Mutating a nanobody against a GIN domain protein

The target is an auto-transporter adhesin head GIN domain-containing protein from Hydrogenobacter. The structures here are computed, and every statement about binding is inferred from them, with nothing measured.

Target sequence: MKRVLFLFSLFLLSMAEPVKLSKNIHIKVIDAEGITHHLRGISCNGRDYLKVSEGSIEYSIPFESIKHIKVLSQKEGILDINVELTNGIERRISVSANTYCTSQSELGKASFYIKDVRDIFIEKGEQR

Starting nanobody: QVQLVESGGGSVQPGESLRLSCQASGRFASLHIMAWYRQAPGKQRELVARITSVRVIIYGDSAWGRFTISRDNTRNTVYLQMTSLNVEDTAVYYCNGRRYLDRDHTIGVDYWGRGTQVTVSS

The predicted pose of the binder on its target:
């Protein structure tokens, strides 16, 4: 009985709690129609990292290590993206087109699928 | 010239759901941004939810977790699915749309509907 309640409580807490966003990450999203969105923080699929694949290997890249994501193409639910890291390394890798991200704007909480954006520029800042 | 017509408002009890619709018509009815705002008596109008034509979404704090905005670009229609309504959601809900005149999206024209009343009371 207690374990069942614990499992239900974890499920409810996971569904009810706001996604934790890093306040010191500033992003500029250019959507697929070319509209620019200025946002703070980013979380995708509830995580503070981007889950990507290169061949048979999956990687988790913290958003704090990413400078720029450029969406190149999409086929069958997989996005081909270019990721530029803060150390200057660039990699062409894959991510699920159904990657769902949330962020914060001046008007409220923002959400988008990565497949619906063109660019995400990420800066680590203390203040604006 | 664009006209926005809201529908789906009404009276409900706390905990119930409503779905609002707003259809844009006229020349240039394919708007870059569609949104729902609301204004309760004695309060400032506030953003409920905003959606671009490519489904980048912003929810106001009062809507997050309870309301879902969506749009059908072929029908030039935006929807607001409201769930778990409470008395503080009582307001006139306004459809808003924005069309940008320039390719850099720096000059916009806003259009407003006349609003639809939503009343939540026991």
């Amino acid at each position: 009985m207690k374990r069942v309640l614990f499992l239900f409580s974890l499920f409810l807490l996971s569904m009810a709690e706001p996604v934790k966003l890093s306040k010191n990450i500033h992003i500029k999203v250019i959507d697929a129609e070319g509209i620019t969105h200025h946002l703070r923080g980013i979380s995708c699929n509830g995580r503070d990292y981007l889950k990507v694949s290169e061949g048979s290997i999956e990687y988790s890249i913290p958003f704090e290590s990413i400078k720029h994501i450029k969406v190149l193409s999409q086929k069958e639910g997989i996005l081909d993206i270019n990721v530029e890291l803060t150390n200057g390394i660039e990699r062409r890798i894959s991510v699920s087109a159904n990657t769902y991200c949330t962020s914060q704007s001046e008007l409220g909480k923002a959400s988008f699928y990565i497949k619906d954006v063109r660019d995400i520029f990420i800066e680590k800042g203390e203040q604006r | 010239q664009v006209q926005l017509v809201e529908s789906g408002g009404g009276s409900v009890q706390p905990g119930e759901s409503l779905r609002l619709s707003c259809q844009a018509s006229g020349r240039f009815a394919s708007l870059h941004i569609m949104a729902w705002y609301r204004q309760a008596p004695g309060k400032q109008r506030e953003l409920v939810a905003r959606i671009t034509s490519v489904r980048v979404i912003i929810y106001g704090d009062s809507a997050w977790g309870r309301f879902t905005i969506s749009r059908d670009n072929t029908r030039n229609t935006v929807y607001l699915q409201m769930t778990s309504l409470n008395v503080e959601d009582t307001a006139v809900y306004y459809c808003n749309g924005r069309r940008y005149l320039d390719r850099d999206h720096t000059i916009g024209v806003d259009y407003w509907g006349r609003g639809t009343q939503v009343t939540v009371s026991s």

Residues are numbered sequentially along each chain, not by an antibody convention. The nanobody engages two stretches of the target, Asp31 to His37 and Leu107 to Phe112, mainly through CDR2. Along the first, the binder's Ser53 hydrogen-bonds to Glu33, its Val54 and Val56 meet Asp31, and its CDR3 residues Tyr100 and His105 lean on Ile35. Along the second, the binder's Ile57 and Tyr59 form backbone hydrogen bonds with Ser111 and Lys109, while its Ile58 and framework residues Leu47 and Trp64 add side-chain contacts.

Each variant is compared with the parent sequence, meaning the leading design at that point. Mutations are always in the binder.

1. The first variant has leucine in place of Arg50, a CDR2 residue that only grazes the target's His37 and Leu107. The mutation is predicted to impair binding, so Arg50 stays. Leucine makes no lasting target contact. So little is lost directly that the arginine may matter for another reason, such as supporting the binder's own structure.

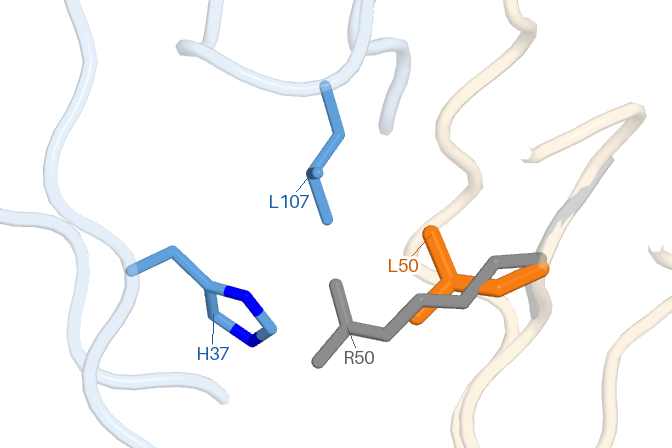
Leucine in place of Arg50 near the target's His37 and Leu107, with the old side chain gray, the new one orange and target residues blue. Each close-up shows one of several predicted models, with close polar atoms joined by dashes; the discussion ignores those that don't recur across predictions.

2. Phenylalanine goes in place of His105, which lies in CDR3 against the target's Gly34 and Ile35. This is predicted to improve binding, and Phe105 enters the parent sequence. The new ring keeps both contacts and also reaches Glu33. A nonpolar ring probably suits the exposed glycine backbone and the isoleucine better than polar histidine does.

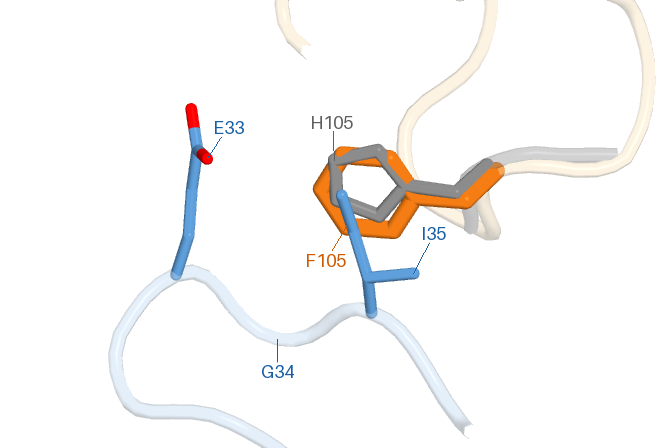
Phenylalanine in place of His105, with the target's Glu33, Gly34 and Ile35.

3. Next comes valine in place of Ile58, the CDR2 side chain resting on the target's Leu107, Gly108 and Ala110. Predicted binding is impaired, and isoleucine is retained. Valine touches the same three residues but is one carbon smaller, so it likely fills this nonpolar patch less completely.

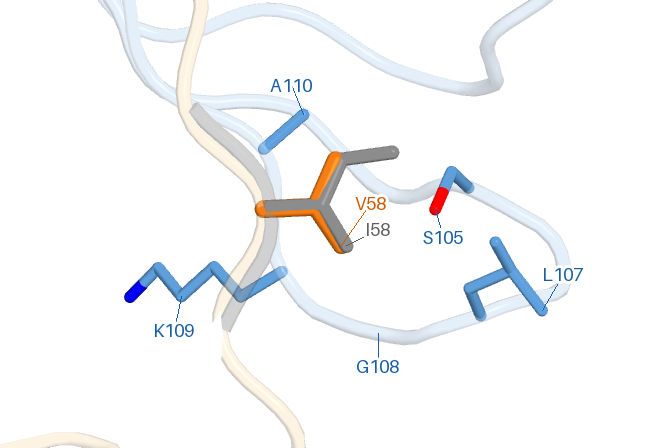
Valine in place of Ile58, beside the target's Leu107, Gly108 and Ala110.

4. This variant carries lysine in place of Val54, which sits in CDR2 against the target's Asp31, Ala32 and Glu33. It is predicted to impair binding greatly and is dropped. No reliable placement on the target emerges. Although the acidic neighbours might seem to invite a positive charge, there may be too little room for a long side chain.

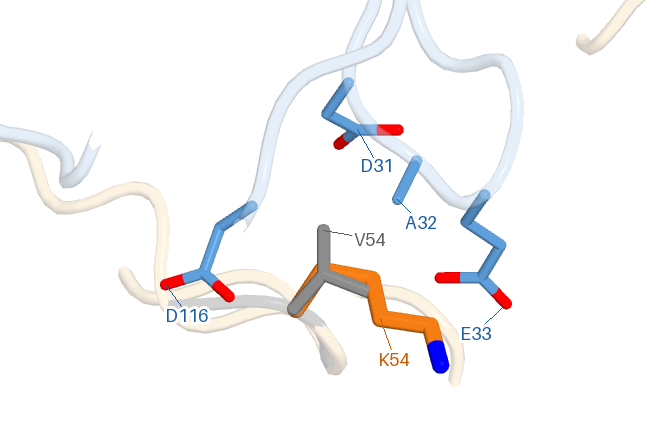
Lysine in place of Val54, with the target's Asp31, Ala32, Glu33 and Asp116.

5. Proline in place of Ile58 again alters the contact with the target's Leu107, Gly108 and Ala110. The prediction is a large impairment of binding, so the parent sequence stands. The complex cannot be modelled with confidence. Proline offers less side chain and restricts the backbone, which could distort the hydrogen-bonded residues on either side.

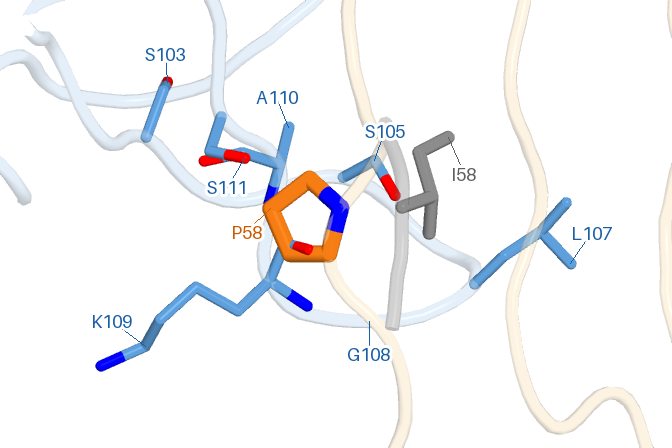
Proline in place of Ile58, laid onto the parent's pose near the target's Leu107, Gly108 and Ala110.

6. Two CDR2 mutations come together: leucine in place of Arg50, which brushes the target's His37, and alanine in place of Ser53, which hydrogen-bonds to its Glu33. The pair is predicted to impair binding severely, and neither is kept. The binder's position becomes uncertain. Leu50 was already unfavorable, and losing the serine hydroxyl plausibly adds to the cost, though Ala53 is not tested alone.

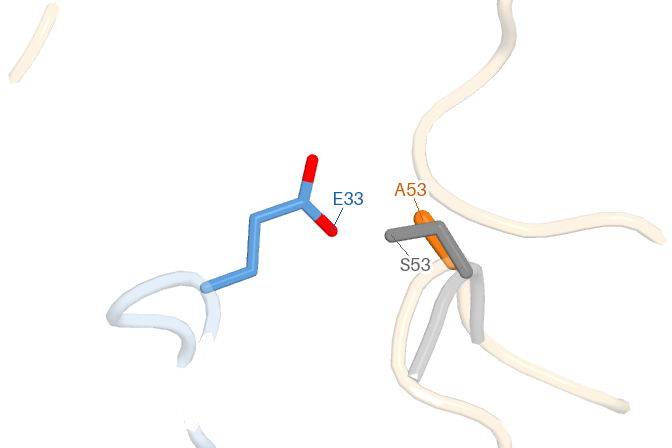
Alanine in place of Ser53, laid onto the parent's pose beside the target's Glu33.

7. Here threonine stands in place of Ile57, whose backbone bonds to the target's Ser111, and lysine in place of Phe105, which covers its Glu33, Gly34 and Ile35. Together they are predicted to impair binding and are discarded. Thr57 keeps the backbone bond and adds another hydrogen bond to Ser111. Lys105 bonds to the Glu33 backbone and still touches Ile35, which the binder's Thr52 now meets too. The new polar contacts may not repay the loss of nonpolar surface, but the two mutations cannot be judged separately.

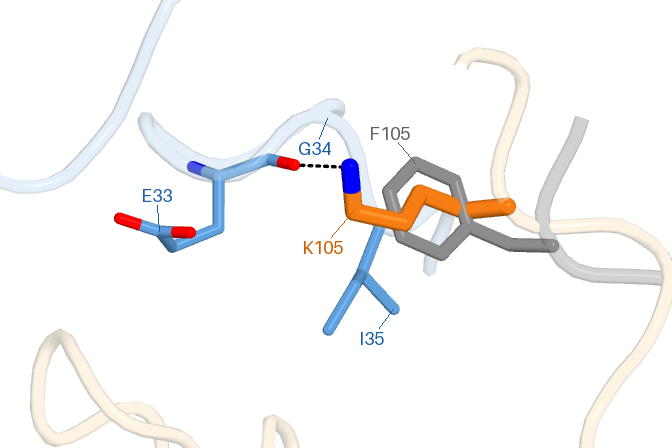
Lysine in place of Phe105, with the target's Glu33, Gly34 and Ile35.

8. Asparagine in place of Val54 is paired with tyrosine in place of Arg55. The valine touches the target's Asp31 to Glu33, while the arginine forms a salt bridge with its Asp116 and lies near the like charge of its Lys115. Binding is predicted to be strongly impaired, and both old residues remain. No dependable arrangement is found. The lost salt bridge, the polar group at position 54, or both could be responsible.

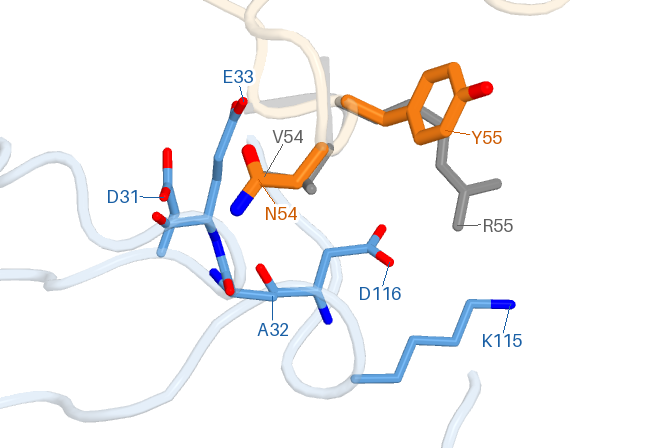
Asparagine in place of Val54 and tyrosine in place of Arg55, laid onto the parent's pose near the target's Asp31, Glu33, Lys115 and Asp116.

9. Now alanine appears in place of Tyr59, a CDR2 residue whose backbone bonds to that of the target's Lys109. The change is predicted to improve binding, and Ala59 is carried forward. The backbone bond survives, so the ring seems dispensable. The contacts do not explain why removing it helps.

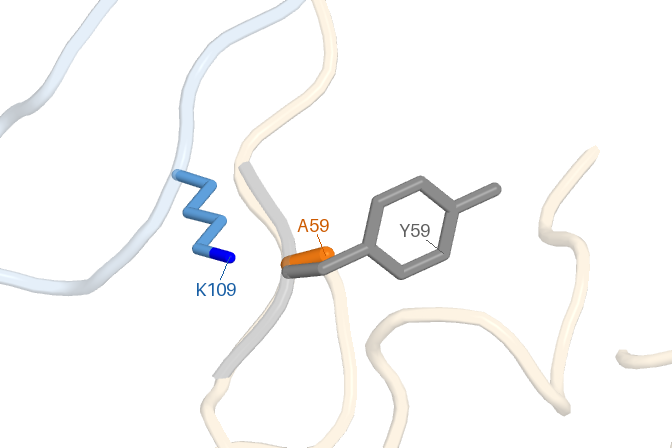
Alanine in place of Tyr59, next to the target's Lys109.

10. Tryptophan is tried in place of Ile57, the backbone partner of the target's Ser111. A large impairment of binding is predicted, and Ile57 stays. Tryptophan preserves the hydrogen bond and adds side-chain contact with Ser111, so no lost contact accounts for the result. Its bulk may strain the fit between the chains.

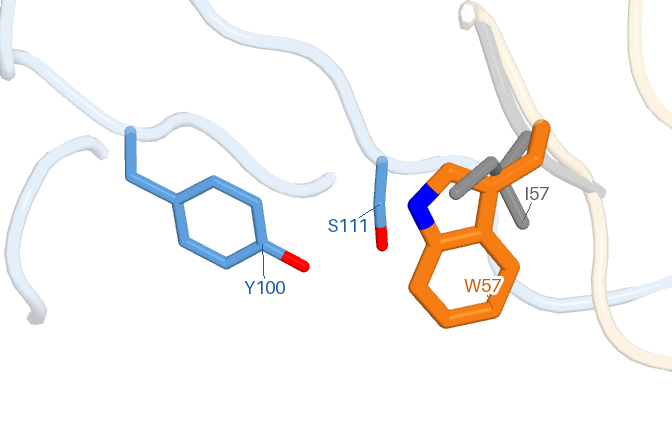
Tryptophan in place of Ile57, with the target's own Tyr100 and Ser111.

11. This variant puts tyrosine in place of Thr52, a CDR2 residue in only faint contact with the target's Asp31 and His37. It is predicted to improve binding and becomes the parent sequence. Tyr52 settles against the target's Ile35 and His37, although the binder's Val54 loses touch with Glu33. The ring probably fills space that threonine left open.

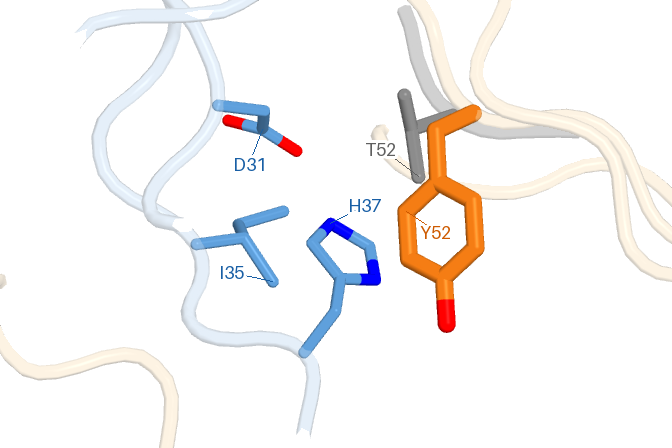
Tyrosine in place of Thr52, with the target's Asp31, Ile35 and His37.

12. Arginine in place of Ser53, which hydrogen-bonds to the target's Glu33, comes with alanine in place of Val54, which touches its Asp31. Predicted binding improves, and both mutations join the parent sequence. Arg53 lies along Glu33 and forms a salt bridge with it, Ala54 keeps the Asp31 contact, and the binder's Arg55 is no longer close to the target's Lys115. Better charge pairing is a plausible reason, but neither mutation can be credited alone.

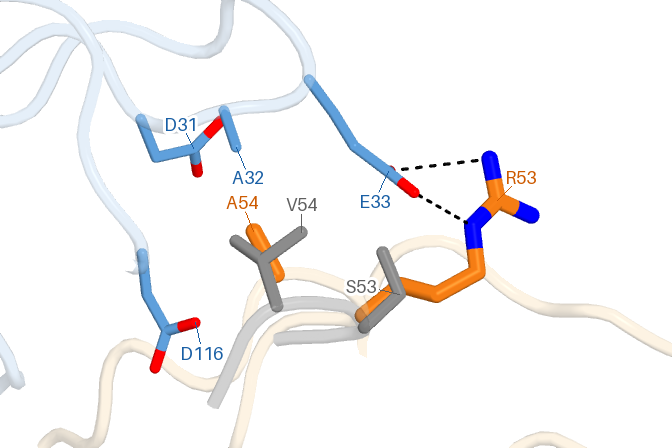
Arginine in place of Ser53 and alanine in place of Val54, near the target's Asp31, Ala32 and Glu33.

13. Asparagine goes in place of Ala54, which rests against the target's Asp31. This is predicted to impair binding sharply, so alanine is kept. The model gives no trustworthy complex. Taken with variants 4 and 8, this suggests a tight site that accepts small nonpolar side chains and resists larger polar ones.

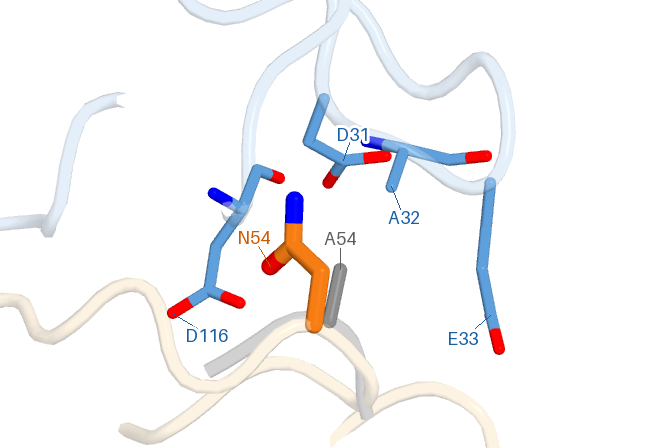
Asparagine in place of Ala54, laid onto the parent's pose near the target's Asp31, Ala32 and Glu33.

14. Glycine in place of Arg50 removes a side chain that now just skims the target's Leu107. Binding is predicted to be greatly impaired, and the arginine remains. The binder has no well-defined placement. As with leucine, the direct contacts explain little, and a supporting role for Arg50 would fit both results.

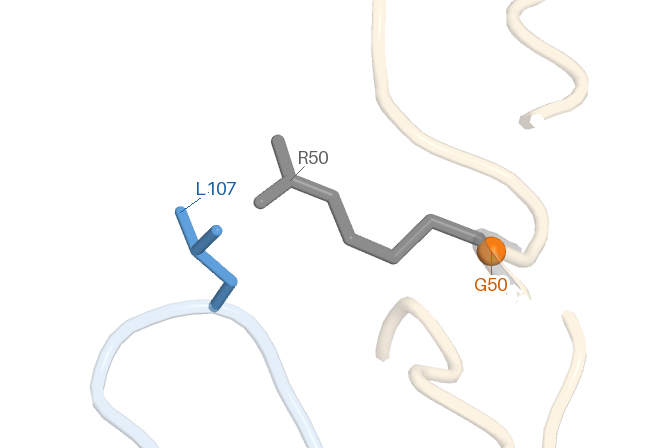
Glycine in place of Arg50, laid onto the parent's pose near the target's Leu107.

15. This variant combines phenylalanine in place of Ile58, over the target's Leu107, Gly108 and Ala110, with tryptophan in place of the binder's Tyr100, against the target's Ile35. The prediction is a severe impairment of binding, and neither is adopted. How the chains meet is left unresolved. Both mutations add bulk, and either might crowd its site.

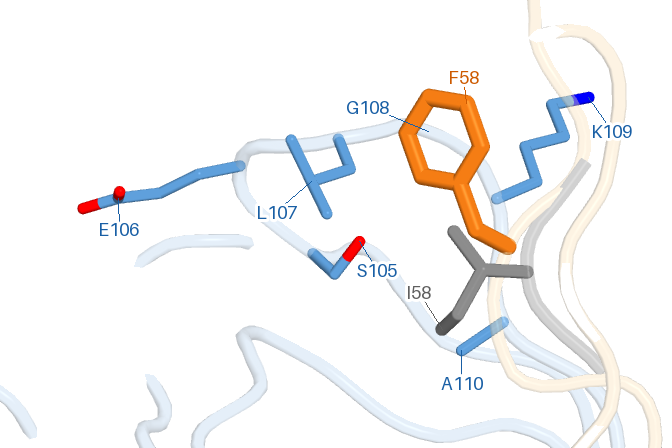
Phenylalanine in place of Ile58, laid onto the parent's pose beside the target's Leu107, Gly108 and Ala110.

16. Serine is placed at the same site, in place of Ile58, opposite the target's Leu107, Gly108 and Ala110. It is predicted to impair binding heavily and is set aside. No convincing complex results. A small polar side chain probably leaves the patch uncovered, a stronger version of the shortfall suggested for valine.

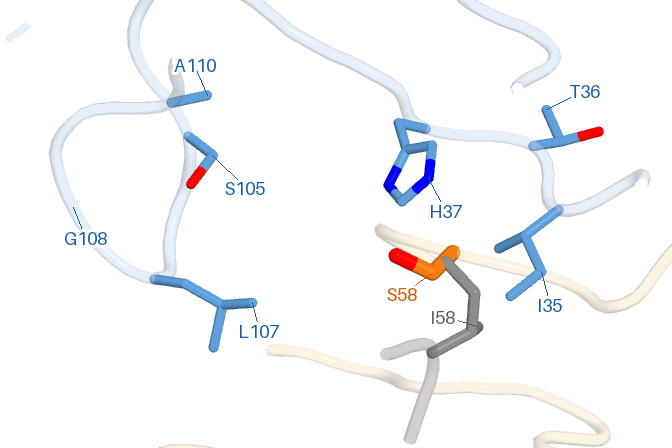
Serine in place of Ile58, with target residues including Leu107, Gly108 and Ala110.

17. Glutamate in place of Tyr52 replaces the ring lying on the target's Ile35 and His37. Predicted binding is much impaired, so Tyr52 stays. The binder cannot be positioned reliably. Glutamate gives up the aromatic surface and brings a negative charge near the target's Asp31, both likely costs.

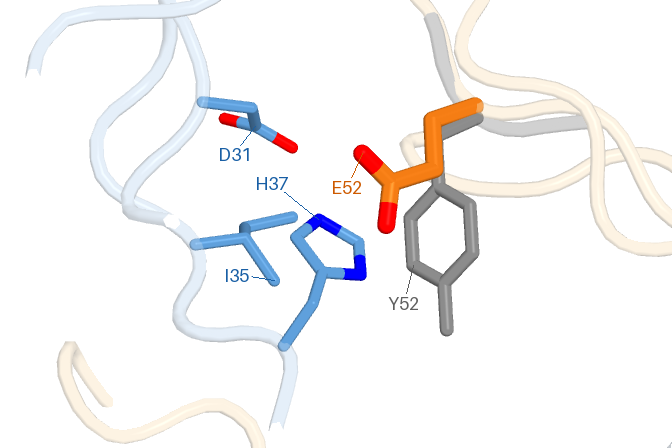
Glutamate in place of Tyr52, laid onto the parent's pose with the target's Asp31, Ile35 and His37.

The best design overall is variant 12, which differs from the start by Tyr52, Arg53, Ala54, Ala59 and Phe105. It is predicted to bind far better than the starting nanobody, and its interface is modelled with confidence.

Final nanobody: QVQLVESGGGSVQPGESLRLSCQASGRFASLHIMAWYRQAPGKQRELVARIYRARVIIAGDSAWGRFTISRDNTRNTVYLQMTSLNVEDTAVYYCNGRRYLDRDFTIGVDYWGRGTQVTVSS

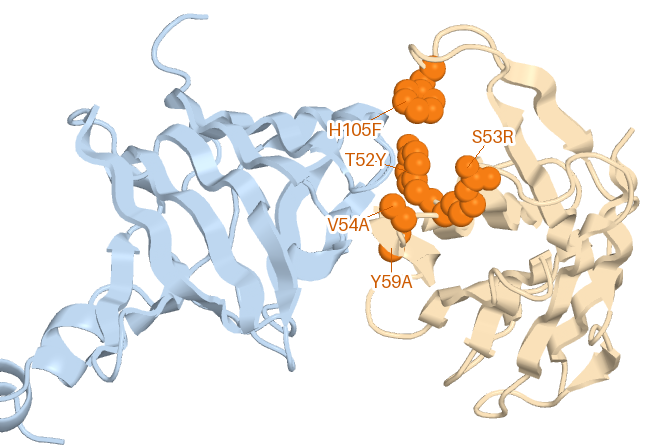
The whole final complex, with the target pale blue, the binder pale orange and the side chains that differ from the start as orange spheres.

The predictions favor a binder that surrounds the target's Ile35 with rings. Tyr52 and Phe105 each help there, alongside the binder's His32 and Tyr100, while Tyr52 and Val56 also cover the target's His37. At the acidic end of this stretch, they favor Arg53 facing Glu33 together with a small nonpolar residue at position 54 facing Asp31.

Along the other stretch, the favored design keeps backbone hydrogen bonds from positions 57 and 59 to the target's Ser111 and Lys109, with the binder's Trp64 also against Lys109. Alanine suffices at 59, and isoleucine is preferred at 57. Position 58 calls for isoleucine over the target's Leu107, Gly108 and Ala110, since even valine falls short. The predictions argue against lysine or asparagine at 54, glutamate at 52, tryptophan at 57, proline or serine at 58, and replacing Arg50, however slight its contact with the target appears.